A binder for this site has to cover a hydrophobic patch spread across neighboring helices, accommodate the glutamates around it, and satisfy the polar backbone of an adjoining, tyrosine-bearing strand. The site belongs to the plasmid stabilisation system protein of Mannheimia haemolytica, of which the sequence here may be a single domain.

Target sequence: MPKKLHNIYYTEEALIDLENIAISVSEFTGYASSGIRILEELENSINNLAIFPTMGVKGAIINTRELYHNGYRIVCEVKENEISIITIVHCSRLYP

Starting minibinder, 63 residues: MEKKELEELAEKIKKEKKKMESEFRRRAATMSPEEVEKEGRIVSNLLLIAKIYYRMIKKFLKQ

The two are predicted to dock like this:
């Protein structure tokens, strides 16, 4: 297994975003599996930050970085031993 | 996804949650209070992720 350098921590906003995204995708497709799949995909992309914490690009907000997956912008802040997931928004939405 | 597959996934997630909780409690027995707080914060956060999956599945199992 690749060495884990940072712990991933989801803020309350990021948790709400994840659940809302999964619900919206499931409702749009009519299948629970679509929502579960997007949750797994986002989680996997985020977990890669524990190995490669400088992935993505410098974020629009100071001290943040942005990772893009499947049309979603994942906004994070890299700290000494932790990566905080601040928010997850579809790229079609305004940000910040 | 079929109802049976969703029920199996929900049970798997429930077992994974319990395993994560028991493993943390076991490790906590040998940790300082500061380490328990730091790791407990992370474990609690991961359990919230599991709850999202569980709520998703239960929503679609409800008729």
């Amino acid at each position: 297994m690749p060495k884990k350098l940072h712990n991933i921590y989801y803020t309350e906003e990021a948790l709400i975003d994840l659940e809302n995204i999964a619900i919206s995708v499931s409702e749009f497709t009519g299948y629970a599996s679509s929502g579960i799949r997007i949750l797994e995909e986002l989680e996997n992309s985020i977990n890669n930050l524990a190995i490669f914490p400088t992935m993505g690009v410098k974020g629009a907000i100071i001290n943040t970085r942005e990772l893009y997956h499947n049309g979603y912008r994942i906004v994070c802040e890299v700290k000494e031993n932790e990566i905080s997931i601040i928010t997850i928004v579809h790229c079609s939405r305004l940000y910040p | 996804m079929e109802k049976k597959e969703l029920e199996e996934l929900a049970e798997k997630i429930k077992k994974e949650k319990k395993k994560m909780e028991s493993e943390f409690r076991r490790r906590a027995a040998t940790m300082s209070p500061e380490e328990v707080e730091k790791e407990g914060r992370i474990v609690s956060n991961l359990l919230l992720i599991a709850k999202i999956y569980y709520r998703m599945i239960k929503k679609f199992l409800k008729q």

All structures and changes in binding described here are computed predictions, with nothing measured at the bench.

The starting binder lays its second helix along the site. At one end, its Arg41, Ile42 and Asn45 meet the target strand carrying Asn7, Tyr9 and Tyr10. Farther along, binder residues from Leu48 to Phe60 face the target's helices, with some support from the binder's first helix. Each mutant is compared with the baseline, the best design so far.

The first mutant combines I49L and F60A, and it ranks better than the start. Leu49 keeps the isoleucine's contact with target Tyr10 but trades Leu15 for Glu43. Ala60 still touches target Ala32, though it cannot reach Ser26 as the ring did. Nearby, binder Met56 shifts from target Ile23 to Ile36, and binder Gln63 gains a hydrogen bond to the backbone of target Ala32. The helix may be settling more comfortably, but neither substitution can be credited alone. Both enter the baseline.

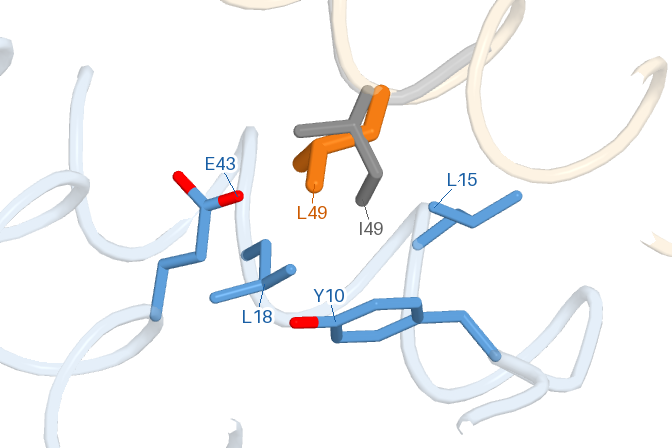
I49L is shown beside target Tyr10, Leu15, Leu18 and Glu43, with the old side chain gray, the new one orange and target residues blue. Throughout, dashed lines are the polar contacts of just the one model drawn; the text goes by what most predictions agree on, which may be fewer bonds.

With K38D and K59R, the ranking is essentially unchanged. Binder position 38 makes no lasting contact with either charge. Arg59 rests against target Ile23, which the lysine only grazed, but this brings no evident benefit and the baseline stays.

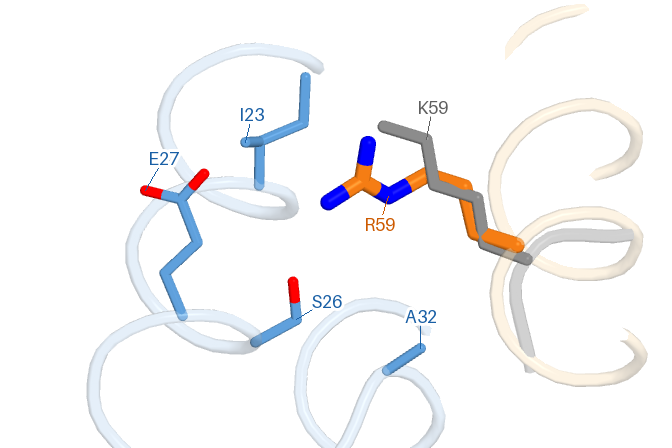
K59R is shown with target Ile23, Ser26, Glu27 and Ala32.

Pairing L49F with I52V is computed to be unfavorable. Phe49 adds contacts with target Leu15 and Leu18, while the shorter Val52 lets go of Leu15. At the end of the helix, binder Ala60 and Gln63 lose their hold on target Ala32. One reading is that the ring makes room for itself by displacing the helix, although the valine may contribute. Neither is kept.

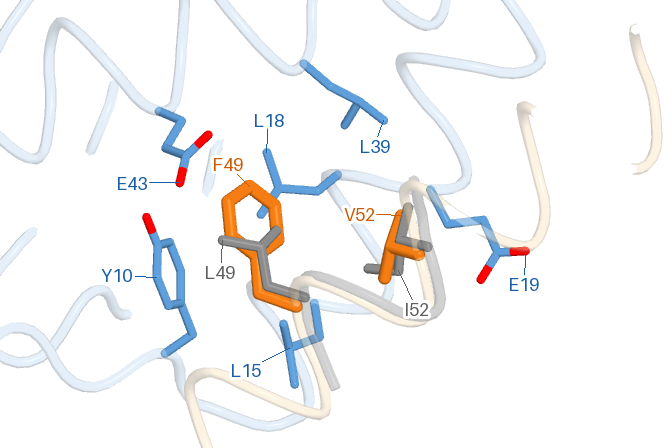
L49F and I52V appear among target Tyr10, Leu15, Leu18, Glu19, Leu39 and Glu43.

When L49W and I57L are introduced, the modelled interface deteriorates sharply. Leu57 touches target Ile36 just as the isoleucine did. Trp49 hydrogen-bonds to target Tyr10 and spreads onto Leu15, Leu18 and Leu39. Meanwhile, binder Ile52 loses target Leu39, and binder Tyr53 loses its hydrogen bonds to target Glu43 and the Leu39 backbone. As with phenylalanine, a large ring at 49 seems to gain contacts at the expense of other residues, and the mutant is dropped.

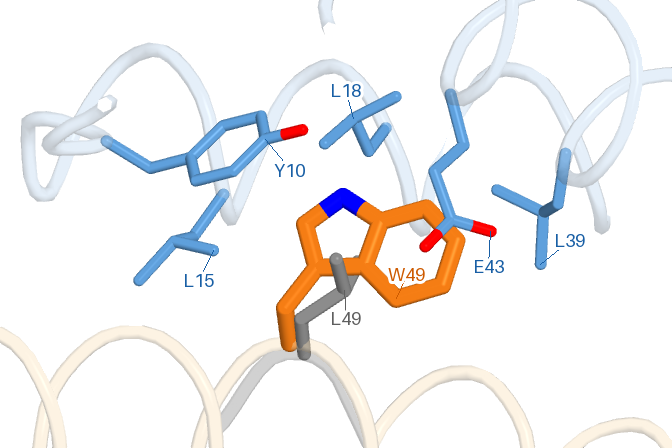
L49W is drawn with target Tyr10, Leu15, Leu18, Leu39 and Glu43.

The calculation neither favors nor disfavors I57D with Q63Y. Asp57 only brushes target Ile36, and Tyr63 gives up the glutamine's contacts with target Tyr31 and Ala32, including the backbone hydrogen bond. Binder Leu9 takes up contact with Ile36, which may compensate. The hydrogen bond from the binder's tail appears dispensable, and the baseline holds.

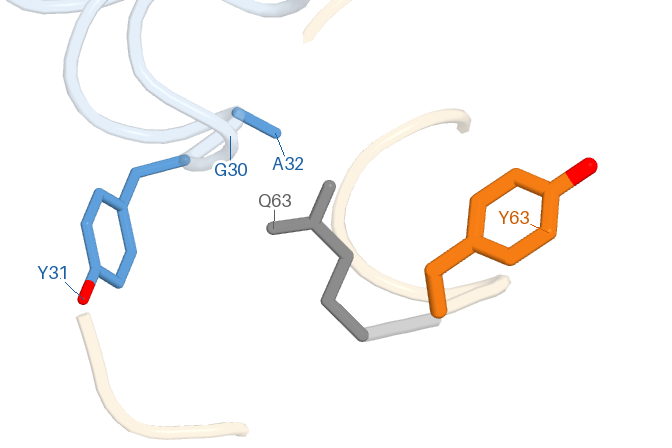
Q63Y is shown near target Gly30, Tyr31 and Ala32.

The mutant carrying L6K and Y53L is far less likely to bind, by the model. Binder Tyr53 lay against target Leu39, Glu40 and Glu43, hydrogen-bonding to Glu43 and to the backbone of the other two. Leucine has neither that reach nor a hydroxyl, and it touches only target Ile36. Binder Leu6 had just a glancing contact with Ile36, and Lys6 has no steady one, so losing the tyrosine is the likelier cause. The pair is discarded.

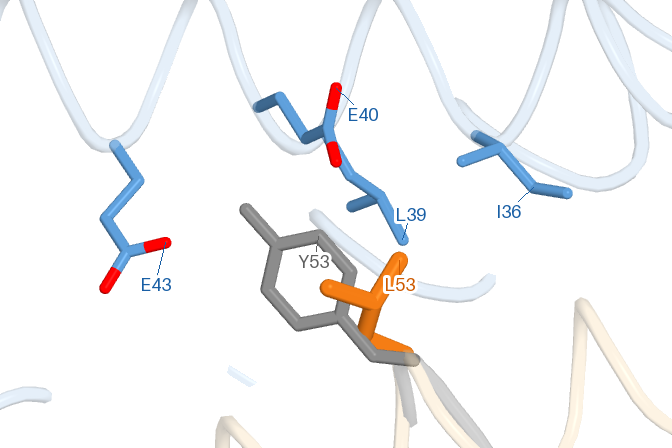
Y53L appears with target Ile36, Leu39, Glu40 and Glu43.

Y53F together with M56Y ranks about level with the baseline. Phe53 keeps only target Leu39 and, lacking the hydroxyl, forfeits the hydrogen bonds. Where binder Met56 touched target Ala22 and Ile36, Tyr56 also covers Ile23, Ser26, Ala32, Gly35 and Leu39, and hydrogen-bonds to the Ala32 backbone. A gain at 56 may therefore be masking a loss at 53, since an unchanged result can conceal opposing effects. Neither substitution is adopted.

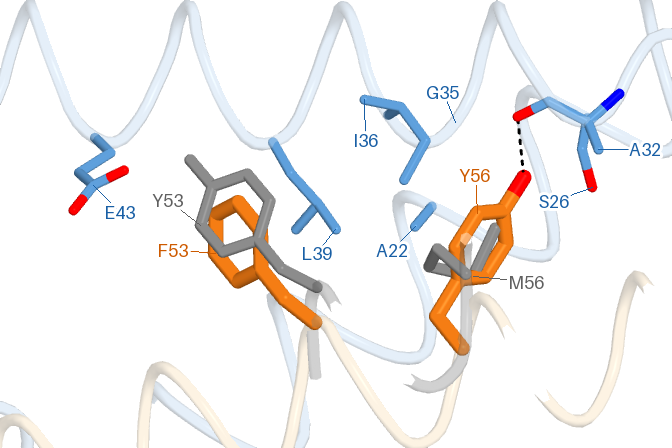
M56Y and Y53F are shown among target Ala22, Ser26, Ala32, Gly35, Ile36, Leu39 and Glu43.

N45L with R55Q is strongly disfavored by the calculation. The model cannot place this mutant reliably, so only the old contacts offer clues. Binder Asn45 hydrogen-bonded to the backbone of target Tyr10, which a leucine side chain cannot do. Binder Arg55 formed a salt bridge with target Glu19, which requires a charge that glutamine lacks. Either loss, or both, could be responsible, and the baseline keeps its original residues.

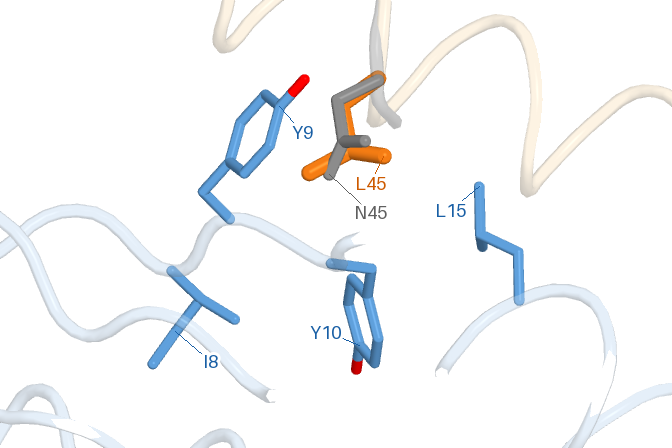
N45L, with the mutant laid onto the baseline's pose, is drawn beside target Ile8, Tyr9, Tyr10 and Leu15.

Combining L6F and M56A gives a mutant that ranks worse. Phe6 gains packing against target Ser33 and Ile36, but Ala56 loses target Ala22 and scarcely reaches Ile36. A lone methyl group probably leaves the space between the target's helices underfilled, and the new ring at 6 does not appear to make up for it. The baseline is retained.

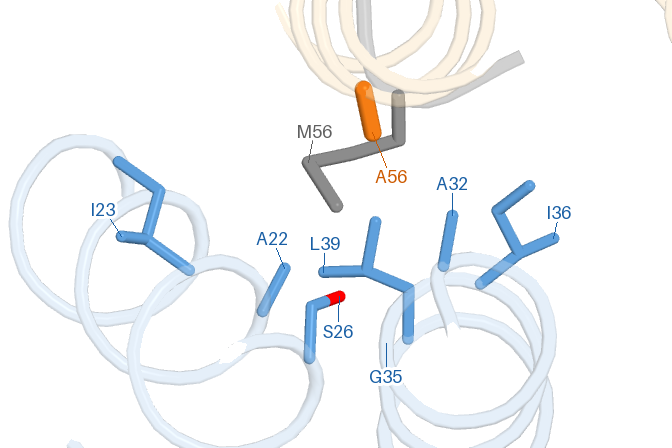
M56A is shown with target Ala22, Ile23, Ser26, Ala32, Gly35, Ile36 and Leu39.

With L48D and M56F, the modelled interface improves. Phe56 keeps the methionine's contacts with target Ala22 and Ile36 and adds Ile23, Ser26, Ala32 and Gly35. Small residues such as glycine and alanine can leave a hollow that suits a flat ring, an explanation consistent with both the tyrosine and alanine mutants at 56. Asp48 largely withdraws from target Leu15, which binder Leu49 now touches. The contacts point to Phe56, but its effect is not isolated. Both substitutions join the baseline.

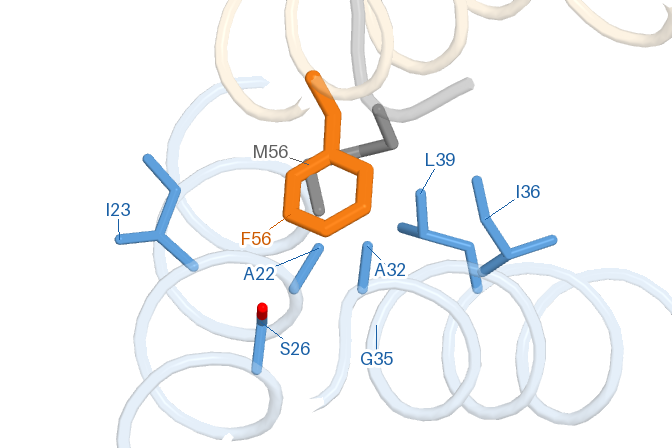
M56F is shown with target Ala22, Ile23, Ser26, Ala32, Gly35, Ile36 and Leu39.

Against this new baseline, K14E with I52V is computed to be neutral. Binder position 14 has no steady target contact before or after. Val52 retains target Leu15 and Glu19 and, despite being smaller, adds Leu18 and Leu39. The pair is not kept, but this tolerance of valine hints that Phe49 was the problem in the earlier pairing.

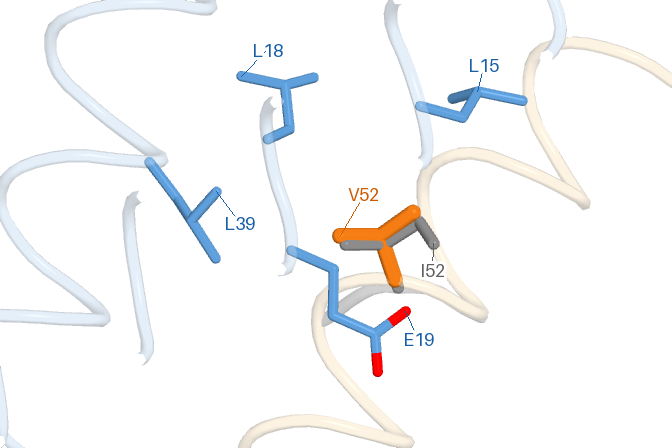
I52V appears beside target Leu15, Leu18, Glu19 and Leu39.

I42L and D48G together are disfavored by the calculation. Leu42 keeps target Asn7 and adds Tyr9, while Gly48 skims target Leu15 much as the aspartate did. These contacts do not explain the result. Glycine's flexibility tends to destabilize helices, a plausible cost in the middle of the binding helix. The mutant is set aside.

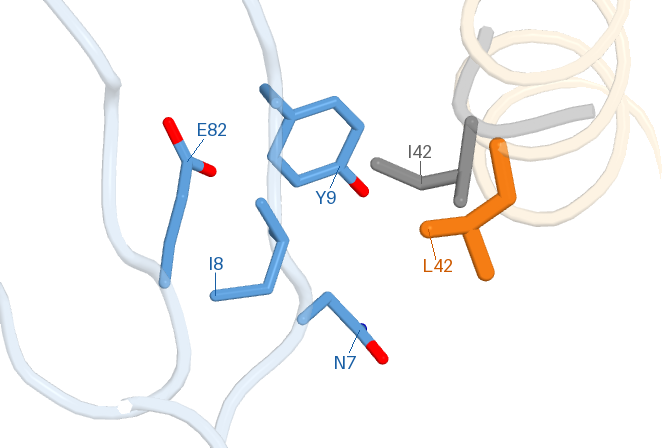
I42L is drawn with target Asn7, Ile8, Tyr9 and Glu82.

A mutant with M1S and I52V is about as likely to bind as the baseline, by the model. The binder's first residue makes no lasting contact in either form, and Val52 again holds target Leu15 and Glu19 while adding Leu18. Either branched side chain seems adequate here, and the baseline stands.

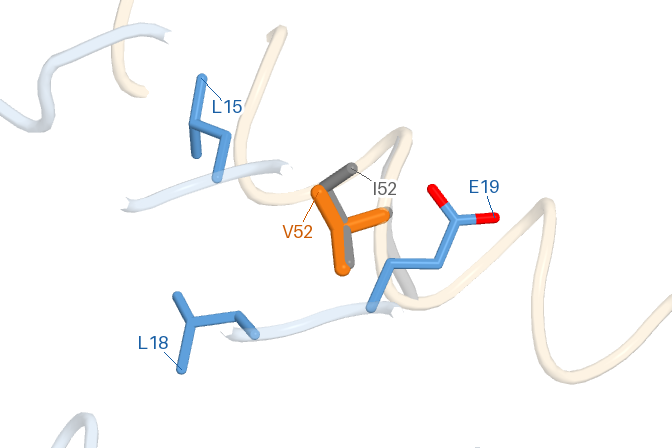
I52V is shown against target Leu15, Leu18 and Glu19.

E16K with I57V leaves the ranking where it was. The charge reversal at binder position 16 involves no steady target contact. Val57, a carbon shorter than isoleucine, nearly loses touch with target Ile36 at no apparent cost, echoing the earlier aspartate. Neither is carried forward.

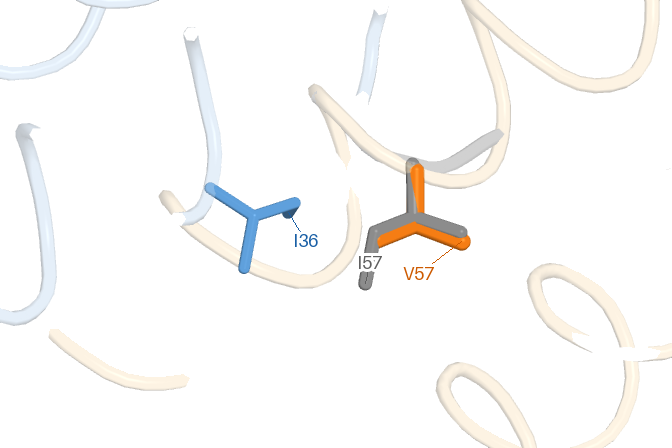
I57V is drawn next to target Ile36.

For K17I and I57V, the modelled interface neither improves nor deteriorates. Binder position 17 stays out of the interface, and Val57 again only grazes target Ile36. Binder Lys59 picks up target Ile23 without evident advantage, so the baseline remains.

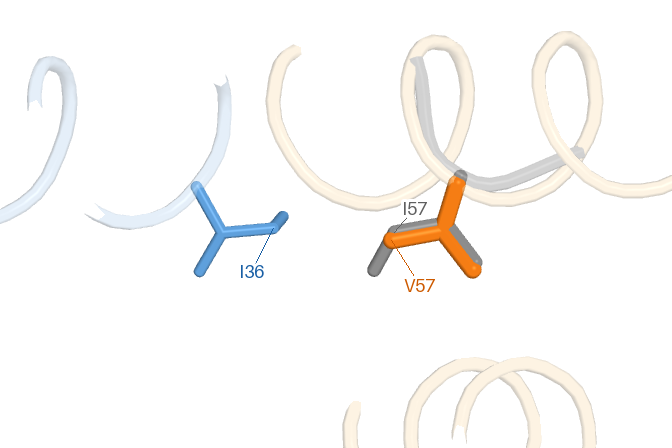
Target Ile36 is shown alongside the binder's I57V substitution.

I42L paired with K58I ranks about the same as the baseline and is not adopted. Leu42 touches target Asn7 as the isoleucine did, and binder position 58 makes no steady contact either way. Because leucine at 42 is tolerated here, Gly48 becomes the likelier cause of the setback with I42L and D48G.

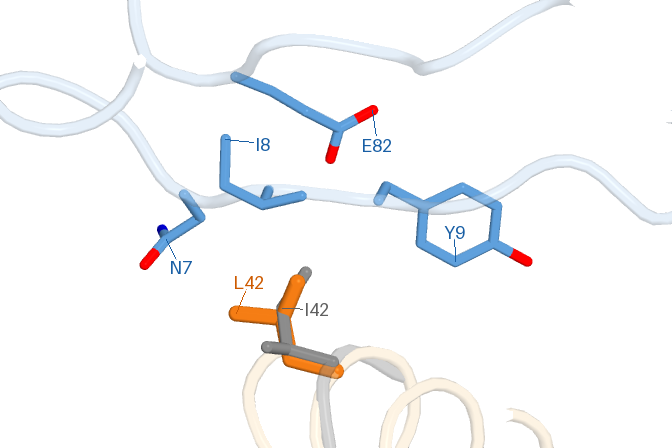
I42L appears beside target Asn7, Ile8, Tyr9 and Glu82.

The best design overall carries L48D, I49L, M56F and F60A. It ranks better than the start, and its interface is predicted with confidence.

Final sequence: MEKKELEELAEKIKKEKKKMESEFRRRAATMSPEEVEKEGRIVSNLLDLAKIYYRFIKKALKQ

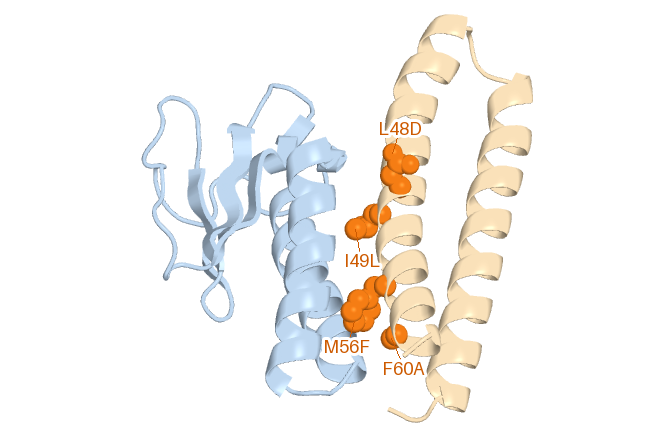
The whole final complex is shown with the target pale blue, the binder pale orange and the side chains that differ from the start as orange spheres.

For this target, the predictions favor a helix with a fitted hydrophobic face and well-placed polar anchors. Binder Asn45 hydrogen-bonds to the backbone of target Tyr10, and binder Tyr53 to target Glu43 and the nearby backbone. Binder Arg55 pairs with target Glu19, and binder Arg41, which is never varied, with target Glu82. On the hydrophobic face, the favored pattern is an aromatic ring at 56 over target Ala22 and Gly35, a moderately sized aliphatic residue such as leucine at 49, and isoleucine or valine at 52. Alanine suffices at 60, aspartate is accepted at 48, and positions 57 and 63 appear forgiving.

The predictions argue against large rings at 49, a very small side chain at 56, glycine at 48, leucine in place of Tyr53, and removing Asn45 and Arg55 together. Each of these preferences is inferred from paired substitutions. Added bulk appears to help where the target has room for it and the polar anchors stay in place.